# Editing a nanobody against a core-binding domain

An isoleucine sits on one helix of this target, a greasy side chain surrounded by aspartates and arginines. The target is a core-binding (CB) domain-containing protein from Burkholderiaceae, and the binder is a nanobody modelled over that mixed patch.

Target sequence: MGGSVETEMDRASFISRSKAEANTLEDIINRYIADVSPTQRSGADAIIRLRDTCRNTLAKLSVAALTPRAEAAYRDERLNEVKPATVIRELALLSAIINHARREWDINTPILSS

Starting nanobody: DVQLVESGGGLVQAGGSLRLSCAASGFIISKSSIYWGRQAPGKGREWVSDINPKTGKPYYASSVKGRFTISRDNAKNTLYLQMNNLKPEDTALYYCVKNRSGKDSDDRNVWGQGTQVTVSS

A model of the two together, with the target as the first chain:
Amino acid sequence: MGGSVETEMDRASFISRSKAEANTLEDIINRYIADVSPTQRSGADAIIRLRDTCRNTLAKLSVAALTPRAEAAYRDERLNEVKPATVIRELALLSAIINHARREWDINTPILSS
Amino acid sequence: DVQLVESGGGLVQAGGSLRLSCAASGFIISKSSIYWGRQAPGKGREWVSDINPKTGKPYYASSVKGRFTISRDNAKNTLYLQMNNLKPEDTALYYCVKNRSGKDSDDRNVWGQGTQVTVSS
């Protein structure tokens, strides 16, 4: 009776990690844009900014490879290209997407937003 | 001098098809974020579709996926939206937008005037 709970947690953790390896950042951004952003009042503006992020090589990484180091490298690269306020907005949107994917789509991510 | 000019809208019966065009000038479409949006009467603006400027990979809102196809012709600097199996809820002003780059503090999105699509039941 009680033994199946740990097995289900192990299986769920494996499935979450498999999803993170199977999806790129671009994939979860696109799903977020399609499923979440249209229901928000200013969703079009967020979509525009997220698409700009998708042009970066960061977006080609699997979600499993999105580490704090990868995020810092993105921040440093973008600071050479755009104003700091733009970078702050980009990172905030990425954090929202990563948290949503972890919570709502059961995609385990290395980056923990807080 | 950046401009976006949409065309191809009109009145069509449900189930019909239309192809929208967005002719861009003043910038290179394959080097910029550009997308299709729409606005129905009395409603907010809705993102419809965009295309990765480098790779050409398309993206769609869930409400239009499988029915609409975005494409572009880089030689003509023009973005297209093929709309099939149109429904009355697709009735809206359709417009394309060039997204600001974020490089300059006074950088702004550039909007086309839009082309009206009306789908009758």
């Amino acid at each position: 009776m009680g033994g199946s709970v740990e097995t289900e947690m192990d299986r769920a953790s494996f499935i979450s990690r498999s999803k993170a390896e199977a999806n790129t950042l671009e994939d979860i951004i696109n799903r977020y844009i399609a499923d979440v952003s249209p229901t928000q009042r200013s969703g079009a503006d967020a979509i525009i900014r997220l698409r700009d992020t998708c042009r970066n090589t960061l977006a080609k990484l699997s979600v499993a490879a999105l580490t704090p180091r990868a995020e810092a490298a993105y921040r440093d690269e973008r600071l050479n290209e755009v104003k700091p306020a733009t970078v702050i907005r980009e990172l905030a949107l990425l954090s929202a997407i990563i948290n949503h994917a972890r919570r709502e789509w059961d995609i385990n991510t290395p980056i923990l937003s807080s | 001098d950046v401009q976006l000019v949409e065309s191809g809208g009109g009145l069509v019966q449900a189930g019909g098809s239309l192809r929208l065009s967005c002719a861009a000038s003043g910038f290179i479409i394959s080097k910029s974020s550009i997308y299709w949006g729409r606005q129905a009467p009395g409603k907010g603006r809705e993102w419809v579709s965009d295309i990765n400027p480098k790779t050409g990979k398309p993206y769609y809102a869930s409400s239009v996926k499988g029915r609409f196809t975005i494409s572009r012709d880089n030689a003509k600097n023009t973005l297209y939206l093929q709309m099939n199996n149109l429904k009355p809820e697709d009735t809206a002003l359709y417009y394309c937008v060039k997204n600001r780059s974020g490089k300059d503090s006074d950088d702004r999105n550039v909007w086309g005037q839009g082309t009206q699509v009306t789908v009758s039941s």

All structures here are generated by a model, and all effects on binding are predicted from them, not measured. Residues are numbered sequentially along each chain, without an antibody numbering scheme.

The isoleucine is the target's I48, and at the start the binder's Y35 and N99 lie against it. Nearby, the binder's framework residue W47 covers the target's I33 and I47, while all three binding loops, CDR1 to CDR3, make polar contacts. Each mutant is built on the best design so far, the incumbent, and compared with it.

## 1. Y59L

The binder's Y59, in CDR2, hydrogen-bonds to the target's E26 and rests against its N30 and R51. With leucine there, the mutant is predicted to bind more weakly. No reliable pose emerges, but leucine lacks both the hydroxyl and the flat ring, and either loss could matter.

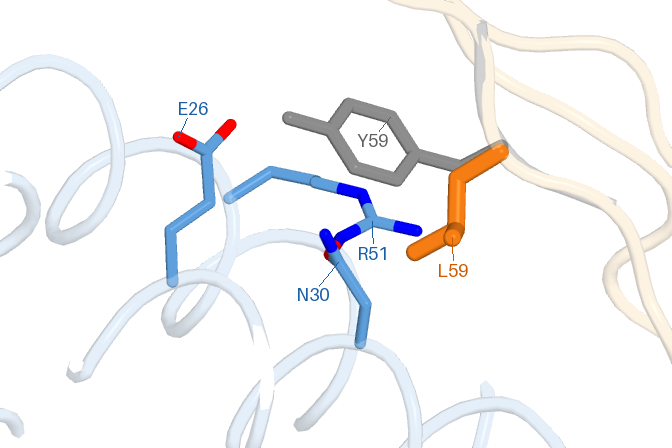
Y59L laid onto the earlier pose, with the old side chain in gray, the new one in orange, and the target's E26, N30 and R51 in blue. In every panel, a dashed line is a polar contact in that particular model; a bond that most other predictions lack is treated as absent in the text.

## 2. R100G+D107G

Both edits remove a charge from CDR3. R100 sits close to the like charges of the target's R49 and R89, while D107 has no steady partner. Predicted binding is essentially unchanged, so neither edit is kept.

G100 makes no lasting contact, and G107 grazes the target's R49. The loop gains contacts with the target's R78 and E81, but elsewhere the binder loses hydrogen bonds to E26 and D52 and packing on I33. Those losses may offset any relief from repulsion.

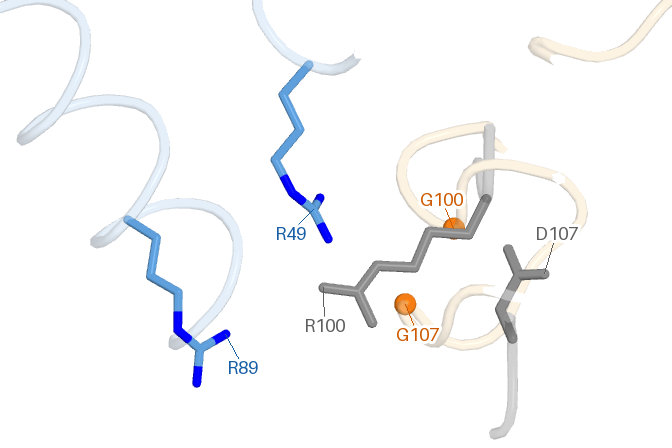
R100G+D107G, with the target's R49 and R89.

## 3. P53T

P53, in CDR2, lies against the target's R55. The threonine mutant is predicted to bind more weakly and cannot be placed with confidence. Proline's ring offers a compact nonpolar surface and restrains the backbone, so threonine may cost both packing and loop shape.

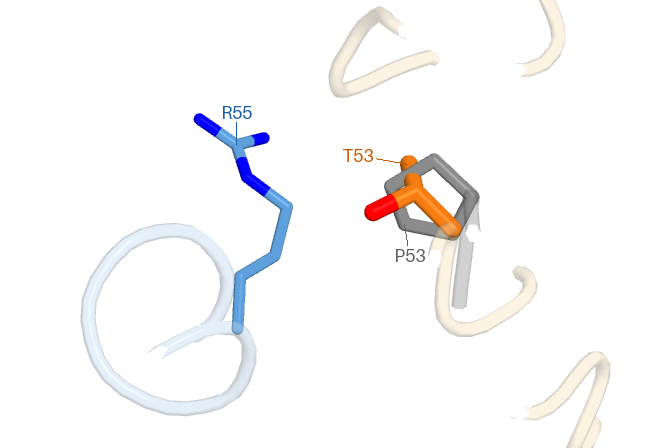
P53T laid onto the earlier pose, beside the target's R55.

## 4. D50R

The binder's D50, in CDR2, sits against the target's R51 and forms a salt bridge with it. Reversing the charge gives a mutant predicted to bind more weakly. Its pose is uncertain, but the likely reason is simple: a bulky positive side chain now faces a positive partner.

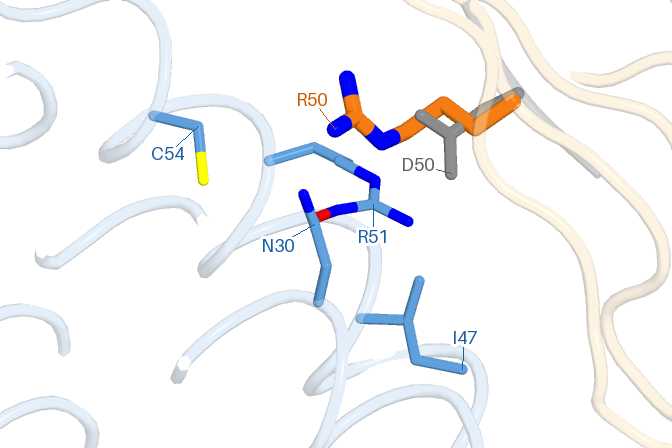
D50R laid onto the earlier pose, with the target's N30, I47, R51 and C54.

## 5. N99Q+G102K

In CDR3, N99 touches the target's I48 and hydrogen-bonds to that residue's backbone and to the target's D52. G102 makes a backbone-to-backbone hydrogen bond with the target's K83. The double mutant is predicted to bind more weakly.

There is no dependable pose to inspect. Glutamine may overreach asparagine's partners, or lysine may be unwelcome beside the target's K83, and the two effects cannot be separated.

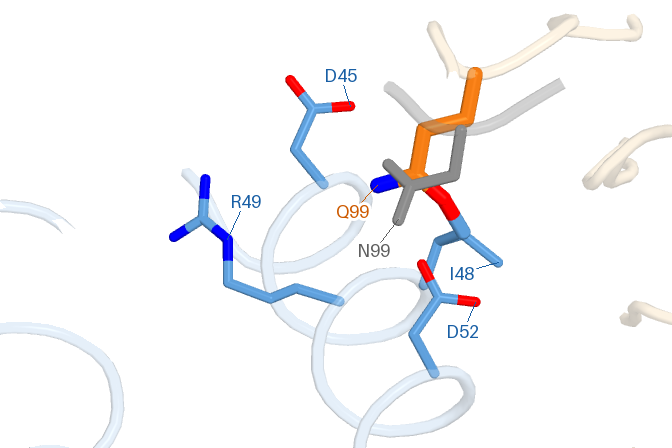
N99Q among the target's D45, I48, R49 and D52.

## 6. N52I

The binder's N52, in CDR2, has no steady contact with the target. With isoleucine in its place, the nanobody is predicted to bind more weakly and finds no convincing pose. The contacts do not explain this result.

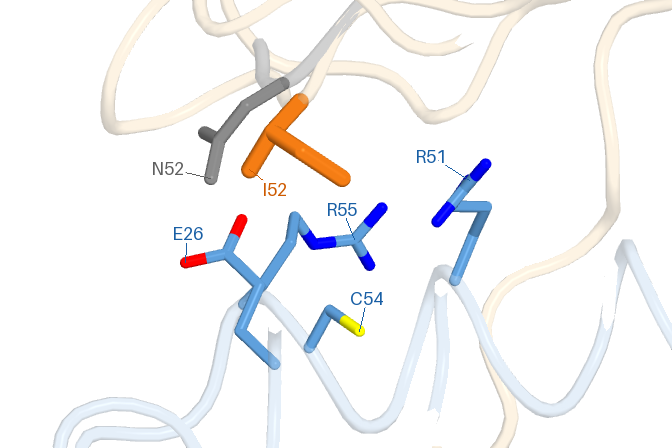
N52I laid onto the earlier pose, with the target's E26, R51, C54 and R55.

## 7. S33L+G102P

S33, in CDR1, hydrogen-bonds to the target's D52 and R55, and the binder's G102 bonds to the backbone of the target's K83. This mutant is predicted to bind more weakly.

Its placement is unresolved, and either edit could be responsible. Leucine puts a nonpolar group between charged residues, while proline removes a backbone NH and restricts how CDR3 can bend.

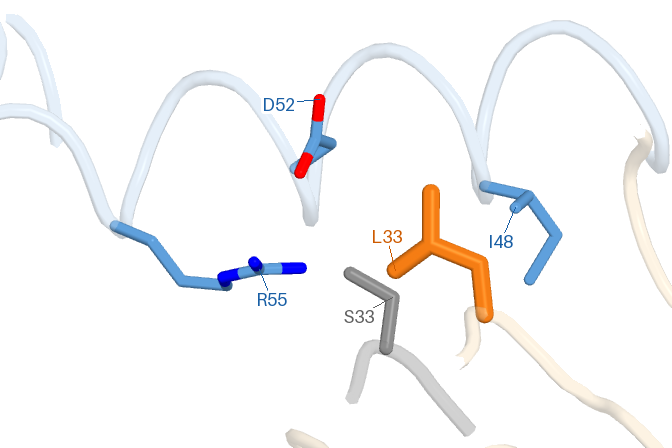
S33L, with the target's I48, D52 and R55.

## 8. Y59R

Arginine now replaces the binder tyrosine that meets the target's E26, N30 and R51. The mutant is predicted to bind more weakly, with no trustworthy pose. Arginine could in principle pair with E26, but it would also bring positive charge near R51. Like leucine, it may be a poor substitute for the aromatic ring.

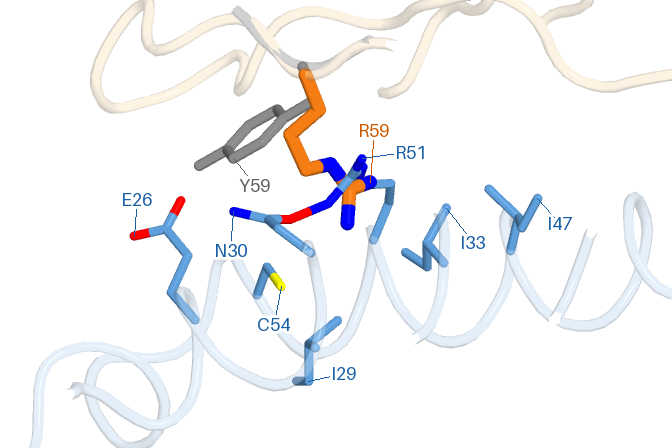
Y59R laid onto the earlier pose, with the target's E26, I29, N30, I33, I47, R51 and C54.

## 9. Y59I+G102I

Isoleucine replaces both Y59, the partner of the target's E26, N30 and R51, and G102, the backbone partner of its K83. The result is predicted to bind more weakly, and the starting design remains the incumbent.

No clear pose is available. Losing the tyrosine was unfavorable in the single mutants, though a branched side chain at 102 might also strain CDR3.

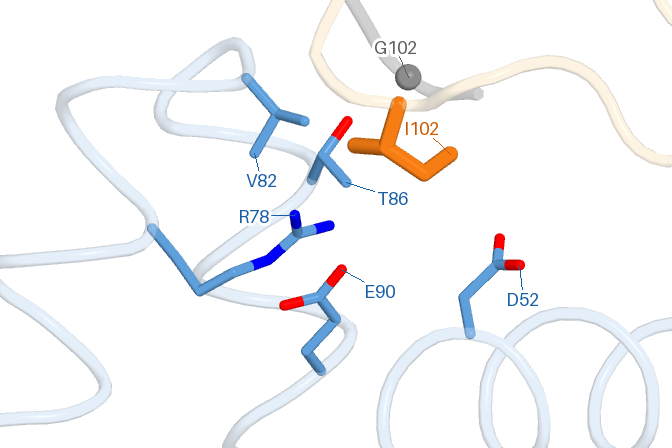
G102I laid onto the earlier pose, with the target's D52, R78, V82, T86 and E90.

## 10. I29F+S101T

I29, in CDR1, has no steady target contact, and S101, in CDR3, only brushes the target's R78 and V82. This mutant is predicted to bind far more tightly. It becomes the incumbent, and both edits carry forward.

The new side chains do little directly: F29 has no steady partner either, and T101 just reaches the target's E81. The pose shifts, however. The binder's W47 now also covers the target's I48 and R51, and its Y35 gains a hydrogen bond to the target's D52. In exchange, the binder's S33 loses its bond to D52, and its Y59 and N99 stop packing against N30 and I48, respectively.

The gain therefore looks indirect, perhaps a change in loop shape that seats the aromatic side chains better. This mutant alone cannot say which edit is responsible.

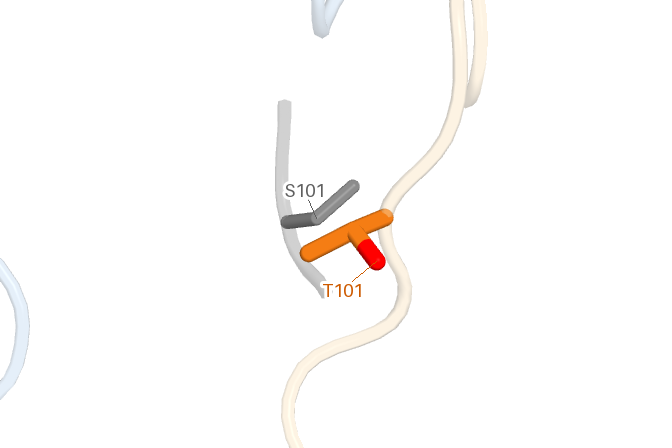
S101T, with the old binder laid onto the new pose and no target residue close enough to draw.

## 11. T101V+G102Q

In the new incumbent, T101 lightly touches the target's E81, and G102 makes its backbone hydrogen bond with E81 too. With both replaced, the nanobody is predicted to bind far more weakly.

Neither V101 nor Q102 holds a steady contact, and the binder's W47 leaves the target's I33. The binder's D107 gains a salt bridge to the target's R89 and escapes the like charge of E90, apparently without making up the difference. Every mutant that replaces G102 has fared worse, which suggests the turn favors glycine, but each has carried a second edit.

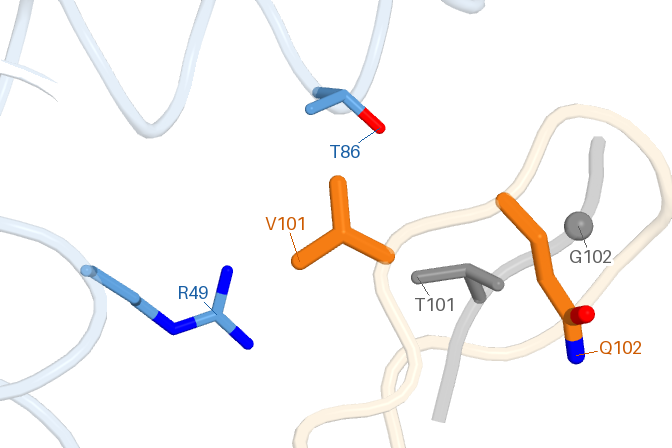
T101V+G102Q, with the old binder laid onto the new pose and the target's R49 and T86.

## 12. D107G

The incumbent's D107 forms a salt bridge with the target's R49 and rests on its T86, but also lies near its negative E90. The glycine mutant is predicted to bind more tightly and takes over as incumbent.

G107 only skims the target's V82 and T86, but other binder residues move in. S105 settles against V82, D106 makes a backbone hydrogen bond to T86, and I51 in CDR2 makes one to the target's R55. Less repulsion and a more pliable loop plausibly outweigh the lost salt bridge. The same edit brought no net gain in mutant 2, where it came with R100G and started from a different pose.

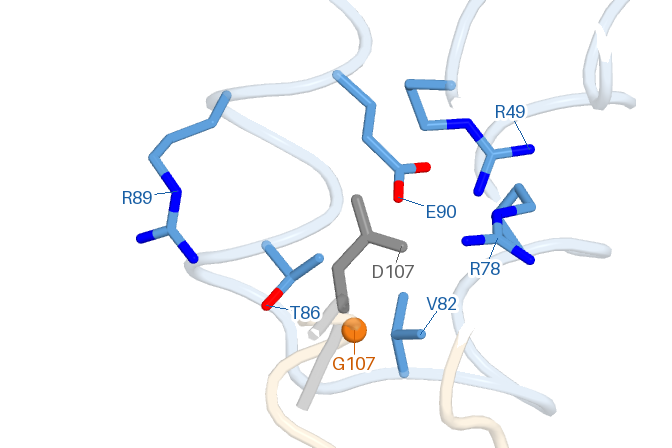
D107G, with the target's R49, R78, V82, T86, R89 and E90.

## 13. K103N

K103, in CDR3, has no lasting contact with the target. Asparagine leaves predicted binding about where it was, and the incumbent stays. N103 finds no partner either, which probably explains the tolerance. A backbone hydrogen bond between the binder's R45 and the target's A44 disappears at no evident cost.

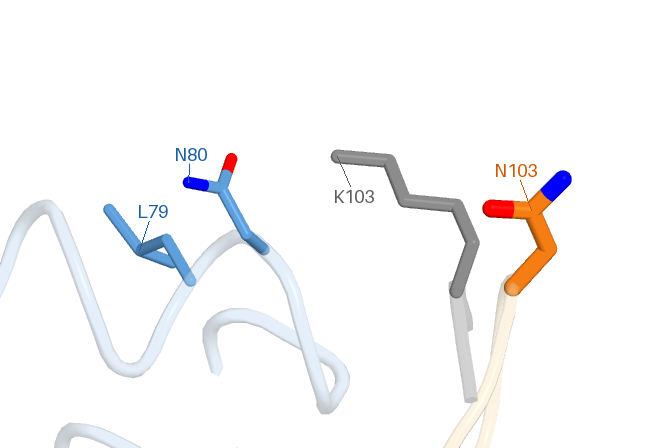
K103N, with the target's L79 and N80.

## 14. D106R

D106, in CDR3, is linked to the target's T86 by a backbone hydrogen bond. With arginine here, the mutant is predicted to bind far more weakly and has no reliable pose. A backbone bond need not depend on the side chain, so the cause may be a change in loop shape or repulsion from the target's nearby K83.

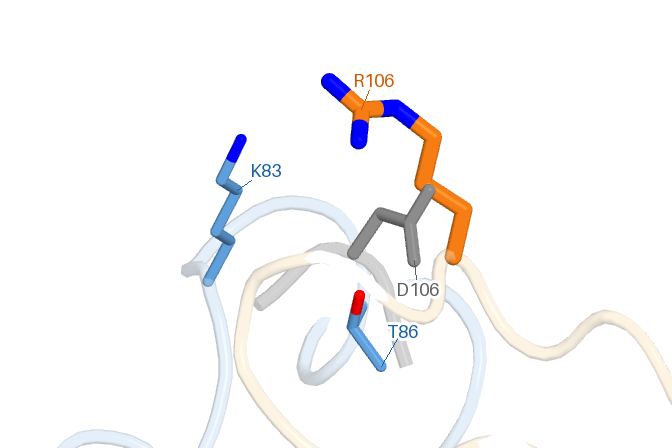
D106R beside the target's K83 and T86.

## 15. T101S

This edit restores the original serine where the binder's T101 grazes the target's R78 and E81. The mutant is predicted to bind about as tightly as the incumbent, which keeps its threonine.

S101 still brushes E81. In the framework, G42 gains a backbone hydrogen bond to the target's R41, while R45 loses its bond to the target's A44. Threonine's extra methyl seems dispensable, pointing to I29F as the likelier source of the gain in mutant 10, although D107G has since changed the background.

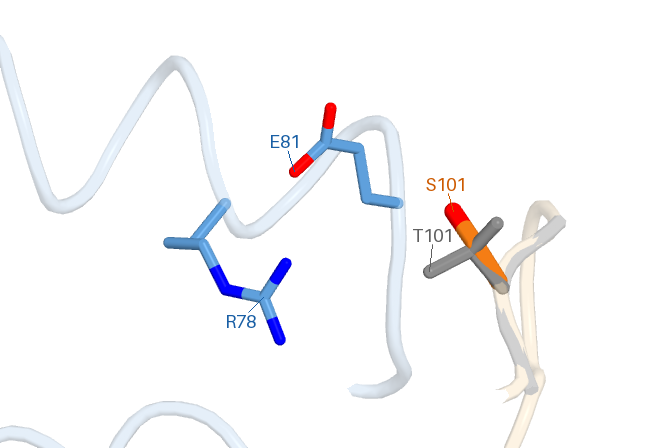
T101S, with the target's R78 and E81.

## 16. N52V

In the incumbent, the binder's N52 is in faint contact with the target's R55. Valine makes no appreciable difference to predicted binding and is not adopted.

V52 touches R55 just as lightly. Since valine is nonpolar and branched too, those traits alone cannot explain the isoleucine result in mutant 6. Isoleucine's extra size or the earlier pose may account for the difference.

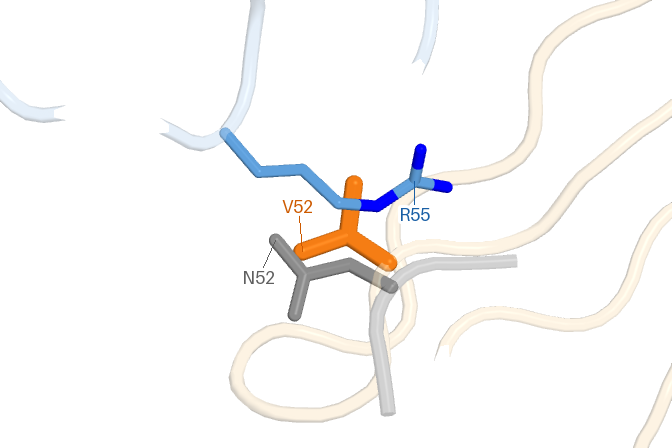
N52V beside the target's R55.

## 17. T101W+D104Q

Both CDR3 residues sit at the fringe of the interface, T101 just reaching the target's R78 and E81, and D104 its K83. The double mutant is predicted to bind far more weakly.

W101 does gain contacts, lying against the target's R49 and E90 and making a backbone hydrogen bond to R78. But the binder's Y35 loses its bond to the target's D52, its R45 lets go of A44, and its S105 lifts off V82. The large ring may make room for itself at the expense of the wider interface, though losing D104's negative charge could also contribute.

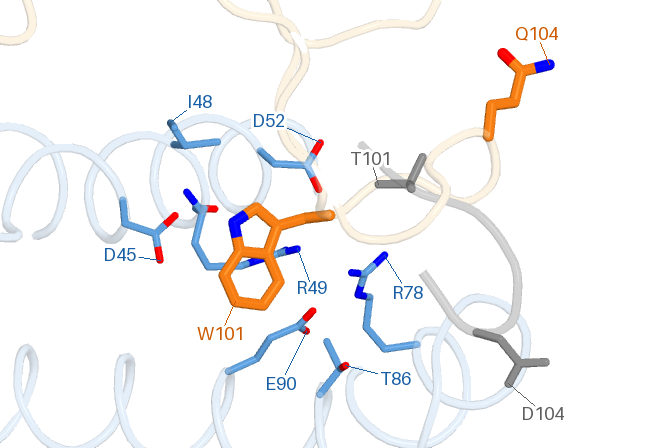
T101W+D104Q, with the old binder laid onto the new pose and the target's D45, I48, R49, D52, R78, T86 and E90.

## 18. N52P+Y59L

In CDR2, N52 skims the target's R55, and Y59 leans on its R51. Changing both gives a nanobody predicted to bind far more weakly.

The pose shifts, leaving P52 just touching the target's A34 and D35, and L59 against A34. The binder's Y35, R45 and W47 lose their respective contacts with the target's R55, A44 and I33. Y59L was already unfavorable alone in the starting design, and proline may add to the damage by distorting CDR2.

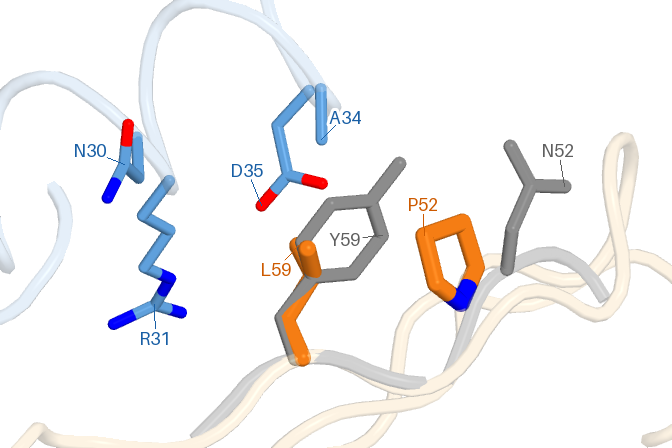
N52P+Y59L, with the old binder laid onto the new pose and the target's N30, R31, A34 and D35.

## 19. D106G

This edit removes the side chain of the binder's D106, which has a backbone hydrogen bond to the target's T86. The mutant is predicted to bind far more weakly, and its pose is uncertain.

Glycine adds neither bulk nor positive charge, so those cannot be the whole explanation at this position. With arginine and glycine both costly, aspartate itself seems to matter, perhaps by shaping the loop or by complementing the target's K83 and R89 from a distance.

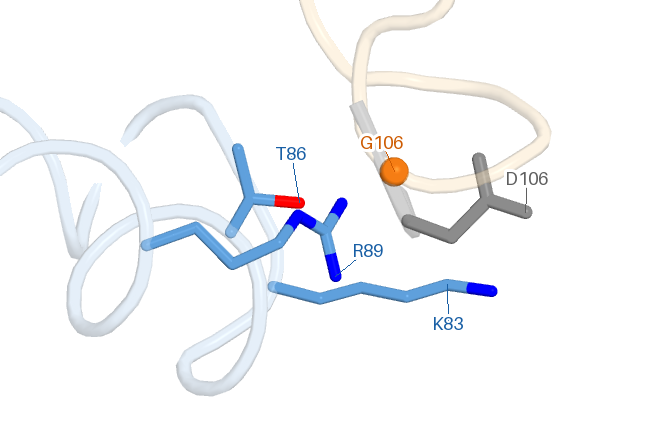
D106G, with the target's K83, T86 and R89.

## What this target wants from a binder

The best design overall is mutant 12, which carries I29F+S101T+D107G. It has a confidently modelled interface and is predicted to bind far more tightly than the start.

Final nanobody: DVQLVESGGGLVQAGGSLRLSCAASGFIFSKSSIYWGRQAPGKGREWVSDINPKTGKPYYASSVKGRFTISRDNAKNTLYLQMNNLKPEDTALYYCVKNRTGKDSDGRNVWGQGTQVTVSS

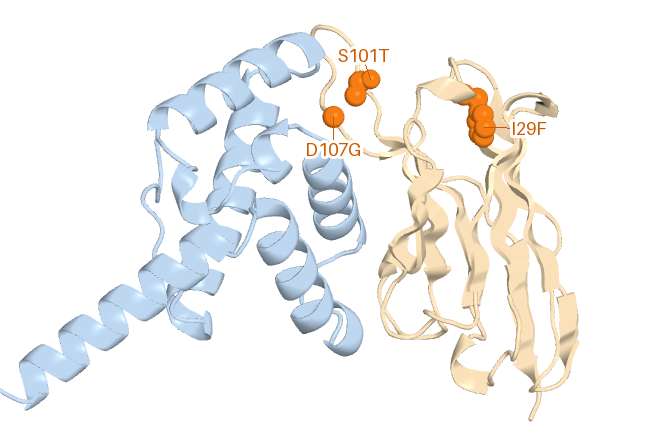
The whole final complex, with the target in pale blue, the binder in pale orange, and side chains that differ from the start as orange spheres.

The predictions favor a largely aromatic cover for the target's nonpolar patch. The binder's Y35, W47, V97 and W111 surround the target's I48, and W47 extends over I33, I47 and R51, so the framework carries a real share of the interface. None of these binder positions was edited, so their case rests on modelled contacts.

Around that patch, the target's charges call for polar partners. The favored binder keeps an acid at 50 to pair with the target's R51 and R55, with tyrosine at 59 and proline at 53 lying against those arginines. Its S33 and Y35 offer hydroxyls to R55, Y35 also reaches the target's D52, and its N109 and W111 hydrogen-bond to the target's D45.

CDR3 meets the target's E81, K83 and T86 through backbone hydrogen bonds. Here the predictions favor aspartate at 106, glycine at 107, a small residue at 101 and, less certainly, glycine at 102, while 103 tolerates asparagine. In CDR1, phenylalanine at 29 appears worth keeping despite having no steady target contact.

They disfavor arginine at binder positions 50, 59 or 106, the loss of the ring at 53 or 59, and probably extra bulk at 101 and 102. They also favor judging an edit by the whole interface: a design can give up a salt bridge and improve, or add a well-packed tryptophan and fall far behind.